# Engineering a nanobody against a DUF6894 family protein

The target was a DUF6894 family protein from Mesorhizobium liriopis.

Target sequence: MPQYFFDTLENGRHVQGDVGLPCSSDADARLEAMKALPSIARDRIPSKDDWQAFTIQVRDKGGRGVYSATLTFAGQWLDGNESGTEGAPR

Starting nanobody, numbered sequentially rather than by an antibody scheme: QVQLVESGGGLVQAGGSLRLSCGASGTTLSIGATGWYRQASGKQRELVASIYSAGIIVYADSVKGRFTISRDNAKNTVYLQMNSLKPEDTAVYYCKAEVRRGGGDIDYWGQGTQVTVSS

The two are predicted to dock like this:
């Protein structure tokens, strides 16, 4: 079966994927990236800032780019929920 | 129905190694995300290492290069090889499995295993 490689970027920091995964087609490799992305984001968002971006880039064995997907998170406090705000920053 | 059982925790000196195991029953680990999390006393639970779909592996920055996650599909078991242990690694370590069901994914957690690293 064809081999595919999955790189991750988190807030612009690149983590190269060294582990190949056999997938039957480009479409199946795309599906694997689509399934992984939400799970990664779910694990990382609670431990990070309110703005985060997660990207998976799929390459085949020959290094050809196959697919790229990005999920972005942007959170913010609303009025009345800023309890614990330290002294005014300005 | 789904059960995760951690083992391999214990007391170890700084610089030492431990290997944690998480055996699953009632599900197949290879179909979803599986990983290790830890919670030190007084702190929030944090990701240590996880294997996601496509075999994508993510490590916390604090363990990168020292810890290795792996999965043995034949044994339905996920491992965490912990090398060059530091006192800061002291925590309860939990195994998590994301199990795909027809209507969505469900998380299952193990009961945790204590790792204590003494200097």
């Amino acid at each position: 079966m064809p081999q595919y490689f999955f790189d991750t970027l988190e807030n612009g920091r690149h983590v190269q994927g060294d582990v190949g995964l056999p997938c039957s087609s480009d479409a199946d490799a795309r599906l694997e990236a689509m399934k992984a992305l939400p799970s990664i984001a779910r694990d990382r968002i609670p431990s990070k800032d309110d703005w985060q971006a997660f990207t998976i880039q799929v390459r085949d064995k020959g290094g050809r780019g196959v697919y790229s997907a990005t999920l972005t998170f942007a959170g913010q406090w609303l009025d009345g929920n800023e309890s614990g705000t330290e002294g005014a920053p300005r | 129905q789904v059960q995760l059982v951690e083992s391999g925790g214990g007391l170890v000196q700084a610089g030492g190694s431990l290997r944690l195991s998480c055996g699953a029953s009632g599900t197949t680990l290879s179909i979803g995300a599986t990983g290790w999390y830890r919670q030190a006393s007084g702190k929030q639970r944090e990701l240590v290492a996880s294997i996601y779909s496509a075999g994508i592996i993510v490590y916390a920055d604090s363990v990168k290069g020292r810890f290795t996650i792996s999965r043995d599909n034949a044994k339905n078991t996920v491992y965490l090889q912990m090398n060059s242990l530091k006192p800061e690694d002291t925590a309860v370590y939990y195994c998590k499995a994301e199990v795909r069901r027809g209507g969505g994914d469900i998380d299952y957690w193990g009961q945790g295993t204590q790792v204590t690293v003494s200097s």

All structures and outcomes here were computed, with a prediction standing in for an experiment at every comparison.

## CDR2 and CDR3 at the target helix

Step 1 made the replacements Y52L and A54V in CDR2. Y52 had rested against target S39, I40 and D43, hydrogen bonding to D43, while A54 touched target F6. The variant was a far poorer predicted binder, and the starting design remained the template. No reliable complex emerged. Leucine lacks tyrosine's ring and hydroxyl, a plausible cause, although A54V may have contributed.

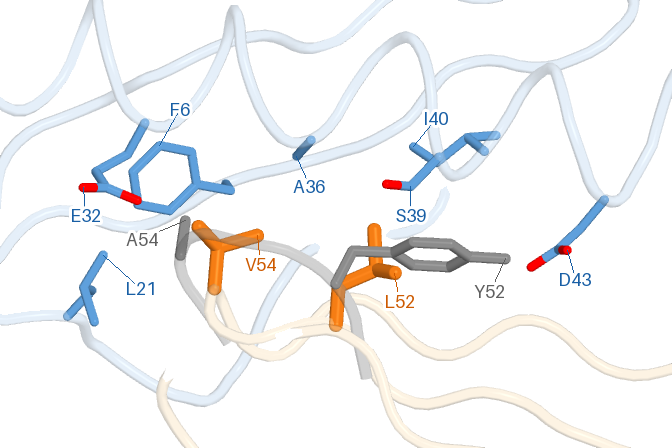
Y52L and A54V near target F6, S39, I40 and D43, with old side chains gray, new ones orange and target residues blue. Only one of the repeated predictions is pictured each time, with dashes for its possible hydrogen bonds; a bond that most other predictions lack is treated as absent in the text.

Step 2 tried E98Y in CDR3, where the glutamate had formed a hydrogen bond to target S39 and a salt bridge with target R42. This design was predicted to bind more weakly and was set aside. Its placement was uncertain, but a rigid, uncharged ring may suit this polar patch less than a flexible, charged side chain.

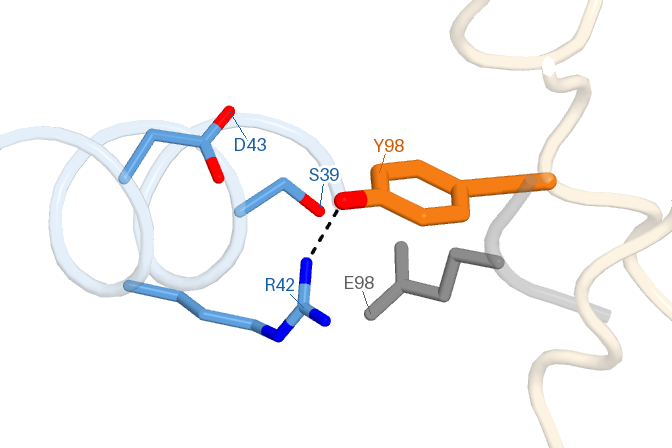
E98Y beside target S39, R42 and D43.

In step 3, V58I enlarged a CDR2 residue that had leaned on target R44. The result was a better predicted binder and became the template. I58 lay against target I40 instead, and binder S53 lost its hydrogen bond to target E32. The extra carbon probably helped by reaching a hydrophobic partner.

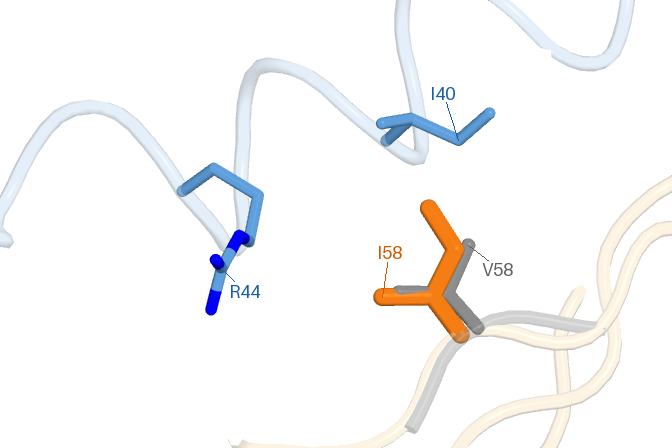
V58I with target I40 and R44.

## The CDR2 tip and the loop contacts around it

Step 4 combined A54P, G55A and D105S. A54 had touched target F6 and E32, whereas G55 and D105 had no consistent partner. Predicted to bind more tightly, this variant became the template. P54 met target L21, A55 met target F6, and S105 lay against target R42 with a backbone hydrogen bond. Binder R100 gained a hydrogen bond to target S39, and framework L47 shifted from target D43 to R44. A stiffer, more hydrophobic CDR2 tip may have helped, but the replacements cannot be credited separately.

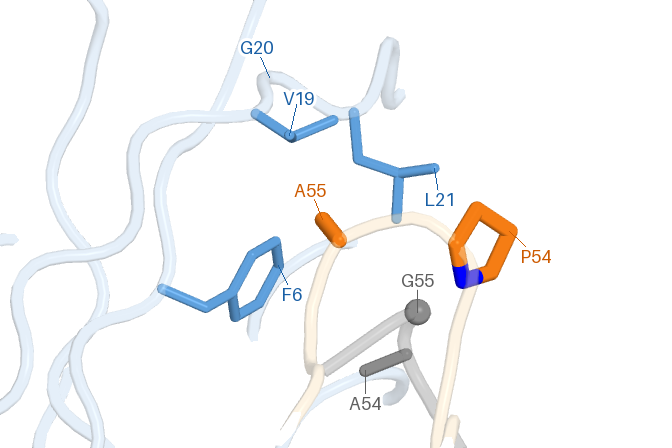
A54P and G55A near target F6 and L21, with the old binder laid onto the new pose.

Step 5 introduced P54G, R100S and S105Y at positions that had contacted target L21, S39 and R42, respectively. It gave a poorer predicted binder, so the template stood. Y105 preserved the serine's contacts, but S100 had no stable partner, G54 only grazed target L21 and E32, and binder A55 left target F6. Glycine may have loosened the tip, although binder S53 gained contacts nearby.

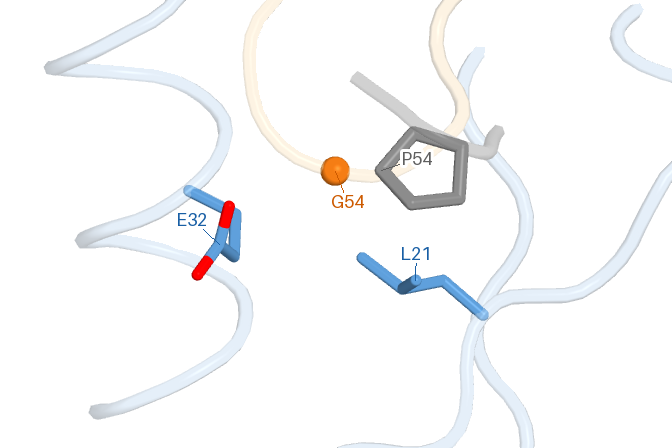
P54G beside target L21 and E32.

## Around target S39, R42 and D43

Step 6 paired Y52R with S105T. Y52 had covered target S39, I40 and D43, and S105 had held target R42. The pair was predicted to bind far more weakly and was dropped. The nanobody could not be placed with confidence. Threonine is a modest change from serine, so suspicion falls mainly on exchanging the aromatic ring for a charge beside target I40.

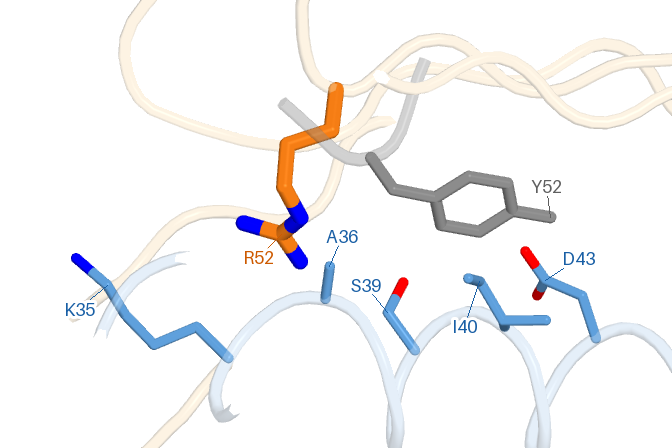
Y52R among target A36, S39, I40 and D43.

Step 7 altered CDR3 with K96N, E98R and S105K. K96 had formed a salt bridge with target D43, E98 had bonded to target S39 and R42, and S105 had also engaged R42. A far poorer predicted binder resulted, leaving the template unchanged. R98 kept a hydrogen bond to target S39 but sat near the like charge of R42, while N96 and K105 hardly reached the target. Lost bonds at 96 and 105 could account for the decline, and the arginine's own effect was not separable.

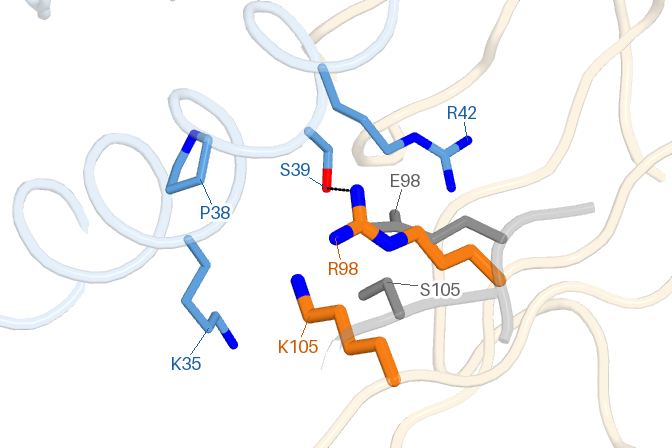
E98R and S105K near target K35, S39 and R42.

In step 8, A33H in CDR1 accompanied P54W. Binder A33 had only brushed target S39 and D43, while P54 rested on target L21. The variant was predicted to bind far more weakly and was not kept. H33 hydrogen bonded to target S39 and W54 still met L21, but binder A55 lost target F6 and binder L47 lost target R44. The larger side chains probably made their contacts at their neighbours' expense.

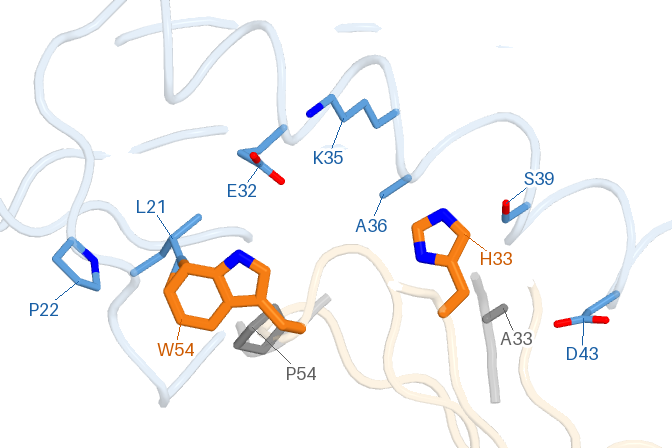
P54W and A33H with target L21, E32, S39 and D43.

Step 9 made the single replacement R100H, at a residue that had hydrogen bonded to target S39. Predicted binding was about the same, and the template retained arginine. H100 made no lasting contact, which suggests that the bond had been worth little, as is common for polar contacts that compete with water.

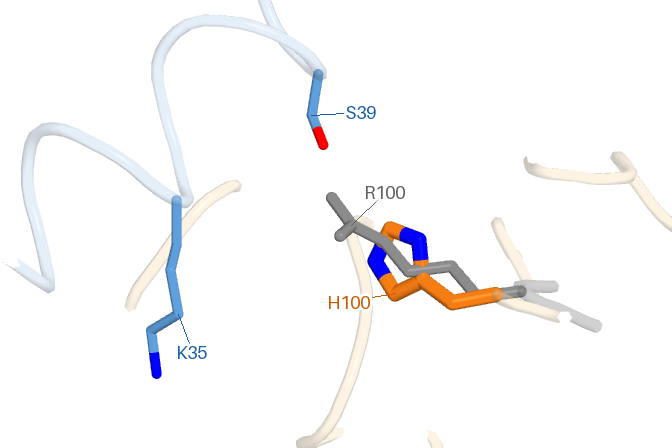
R100H near target K35 and S39.

Step 10 brought together Y52K, K96G and I106R. Y52 and K96 had both bonded to target D43, and I106 had skimmed target R42. This was a far poorer predicted binder and was discarded. With no dependable structure to inspect, one likely explanation is the simultaneous removal of the tyrosine and the salt bridge from position 96.

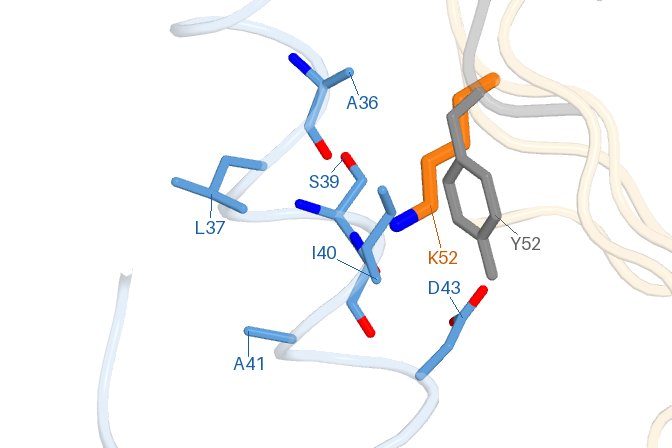
Y52K near target S39, I40 and D43, with the variant laid onto the earlier design's pose.

Step 11 tested P54N and S105F, where proline had contacted target L21 and serine target R42. The design was predicted to bind more weakly, and the template stayed. N54 only grazed target V19 and L21. F105 still lay against target R42 but without the backbone hydrogen bond, and binder R100 lost its bond to target S39. Either a polar residue facing hydrophobic partners or a looser hold on R42 could have been responsible.

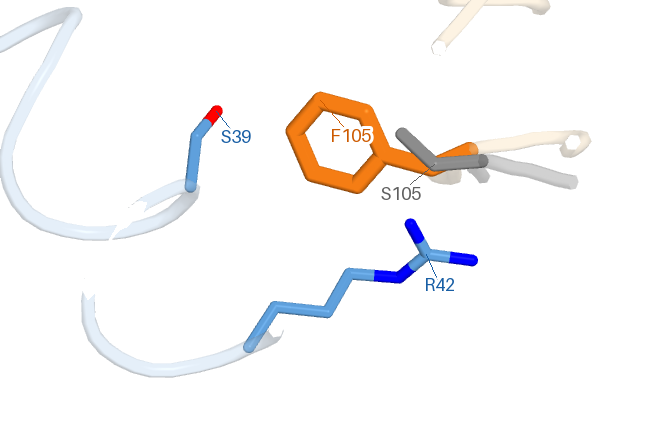
S105F beside target S39 and R42.

Step 12 changed only the tyrosine lying over target S39, I40 and D43, through Y52D. The outcome was a far poorer predicted binder, which was not carried forward. No convincing arrangement was found. Aspartate presumably gave up the ring's contact surface while bringing a negative charge toward target D43.

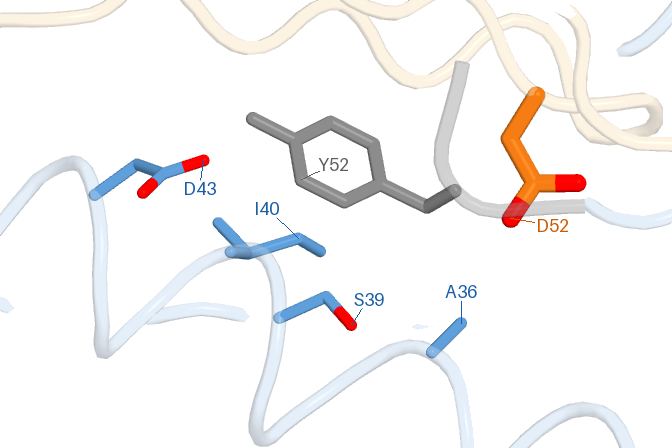
Y52D with target A36, S39, I40 and D43.

Step 13 joined E98R to I106V. E98 had hydrogen bonded to target S39 and paired with target R42, which I106 scarcely reached. The variant was predicted to bind more tightly and became the template. R98 hydrogen bonded to both the side chain and backbone of target S39, lay along R42 and formed a salt bridge with D43. V106 had no steady partner, while binder S105 gained a hydrogen bond to target R42 and binder R100 lost its bond to S39.

The new bonds probably outweighed repulsion between the arginines, though a contribution from I106V cannot be excluded. In step 7, without K96 and S105, the same arginine had made no bridge to target D43, so its value seems to depend on its neighbours.

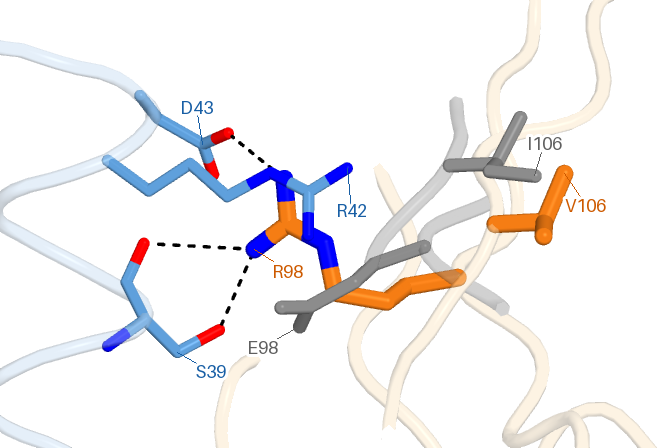
E98R and I106V near target S39, R42 and D43.

## CDR1 and the length of CDR2

Step 14 combined A33W, I56W and R98N. Binder A33 had lightly touched target S39, binder I56 had rested on target F6 and A36, and R98 had spanned target S39, R42 and D43. The design was a far poorer predicted binder and was dropped. Its position on the target was unresolved. The tryptophans may have crowded the interface, and asparagine was probably too short to replace the arginine's bonds.

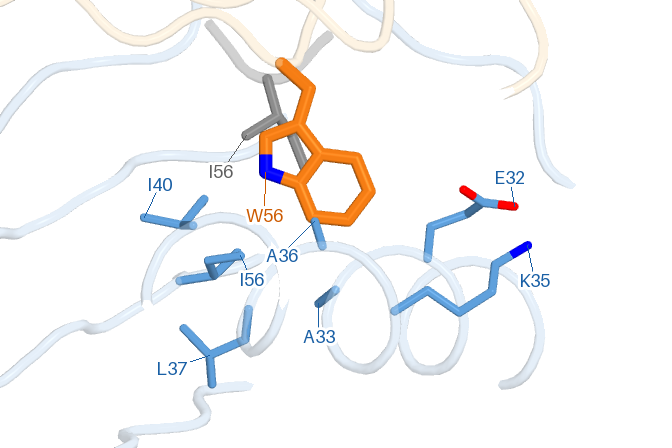
Binder I56W near target A36, I40 and I56, with the variant laid onto the earlier design's pose.

Step 15, Y52F, removed just the hydroxyl through which the tyrosine had bonded to target D43. The variant was predicted to bind far more weakly, and the template kept tyrosine. No trustworthy complex was obtained. Because phenylalanine retains the ring, this comparison points to the hydroxyl, and probably its hydrogen bond, as a requirement.

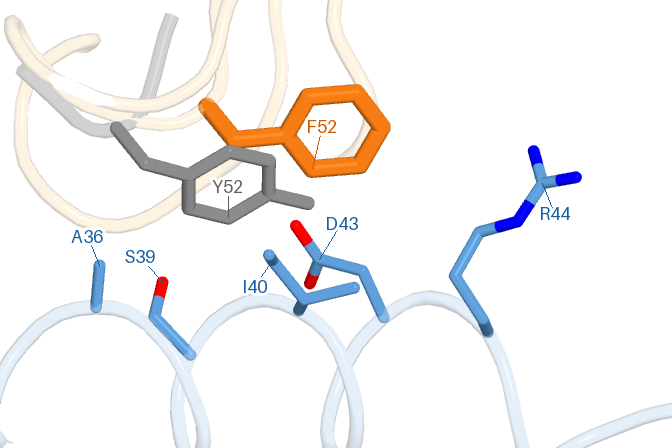
Y52F among target S39, I40, D43 and R44.

Step 16 made T34S, S53N and V99I, none at a position in steady contact with the target. Predicted binding was essentially unchanged, and the template stood. N53 just brushed target L21 and E32, while S34 and I99 remained unengaged. These mild replacements apparently lay too far from the main contacts to matter.

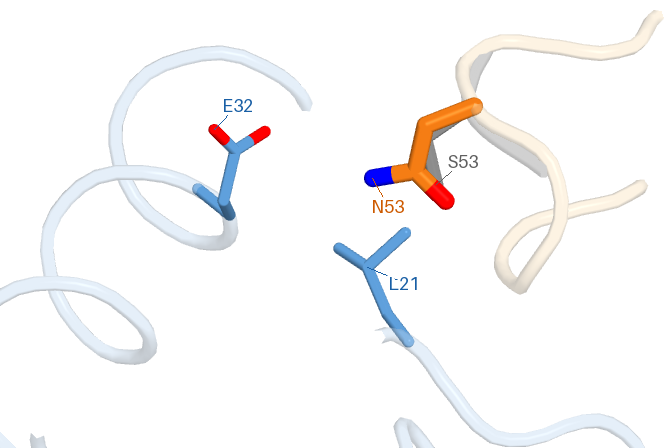
S53N near target L21 and E32.

## The whole interface

The best design came from step 13 and carried A54P, G55A, V58I, E98R, D105S and I106V. It was a far better predicted binder than the starting nanobody, with an interface modelled at moderate confidence.

Final sequence: QVQLVESGGGLVQAGGSLRLSCGASGTTLSIGATGWYRQASGKQRELVASIYSPAIIIYADSVKGRFTISRDNAKNTVYLQMNSLKPEDTAVYYCKARVRRGGGSVDYWGQGTQVTVSS

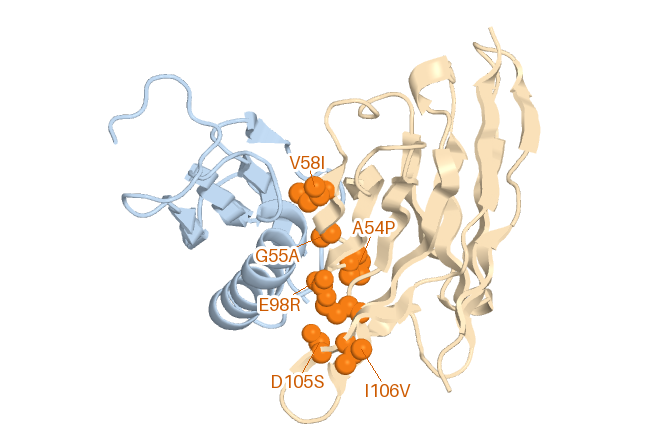
The final complex, with the target pale blue, the binder pale orange and side chains that differ from the start as orange spheres.

The predictions favored, above all, tyrosine at binder position 52, with its ring against the target helix and its hydroxyl on target D43. Beside it, they favored compact hydrophobic residues: P54 and A55 against target L21 and F6, I56 against target F6 and A36, and I58 against target I40. Among the gains, only V58I was isolated.

In CDR3, they favored polar side chains working together: K96 and R98 paired with target D43, and S105 hydrogen bonded to target R42. Binder D107 and D61 formed salt bridges with target R42 and R13, respectively, but were never varied. Position 100 tolerated histidine.

The predictions disfavored every replacement tried for Y52, even phenylalanine, as well as tyrosine at 98. On the weaker evidence of combined replacements, they also argued against removing K96, placing glycine or asparagine at 54, and putting bulky rings at binder positions 33, 54, 56 or 105.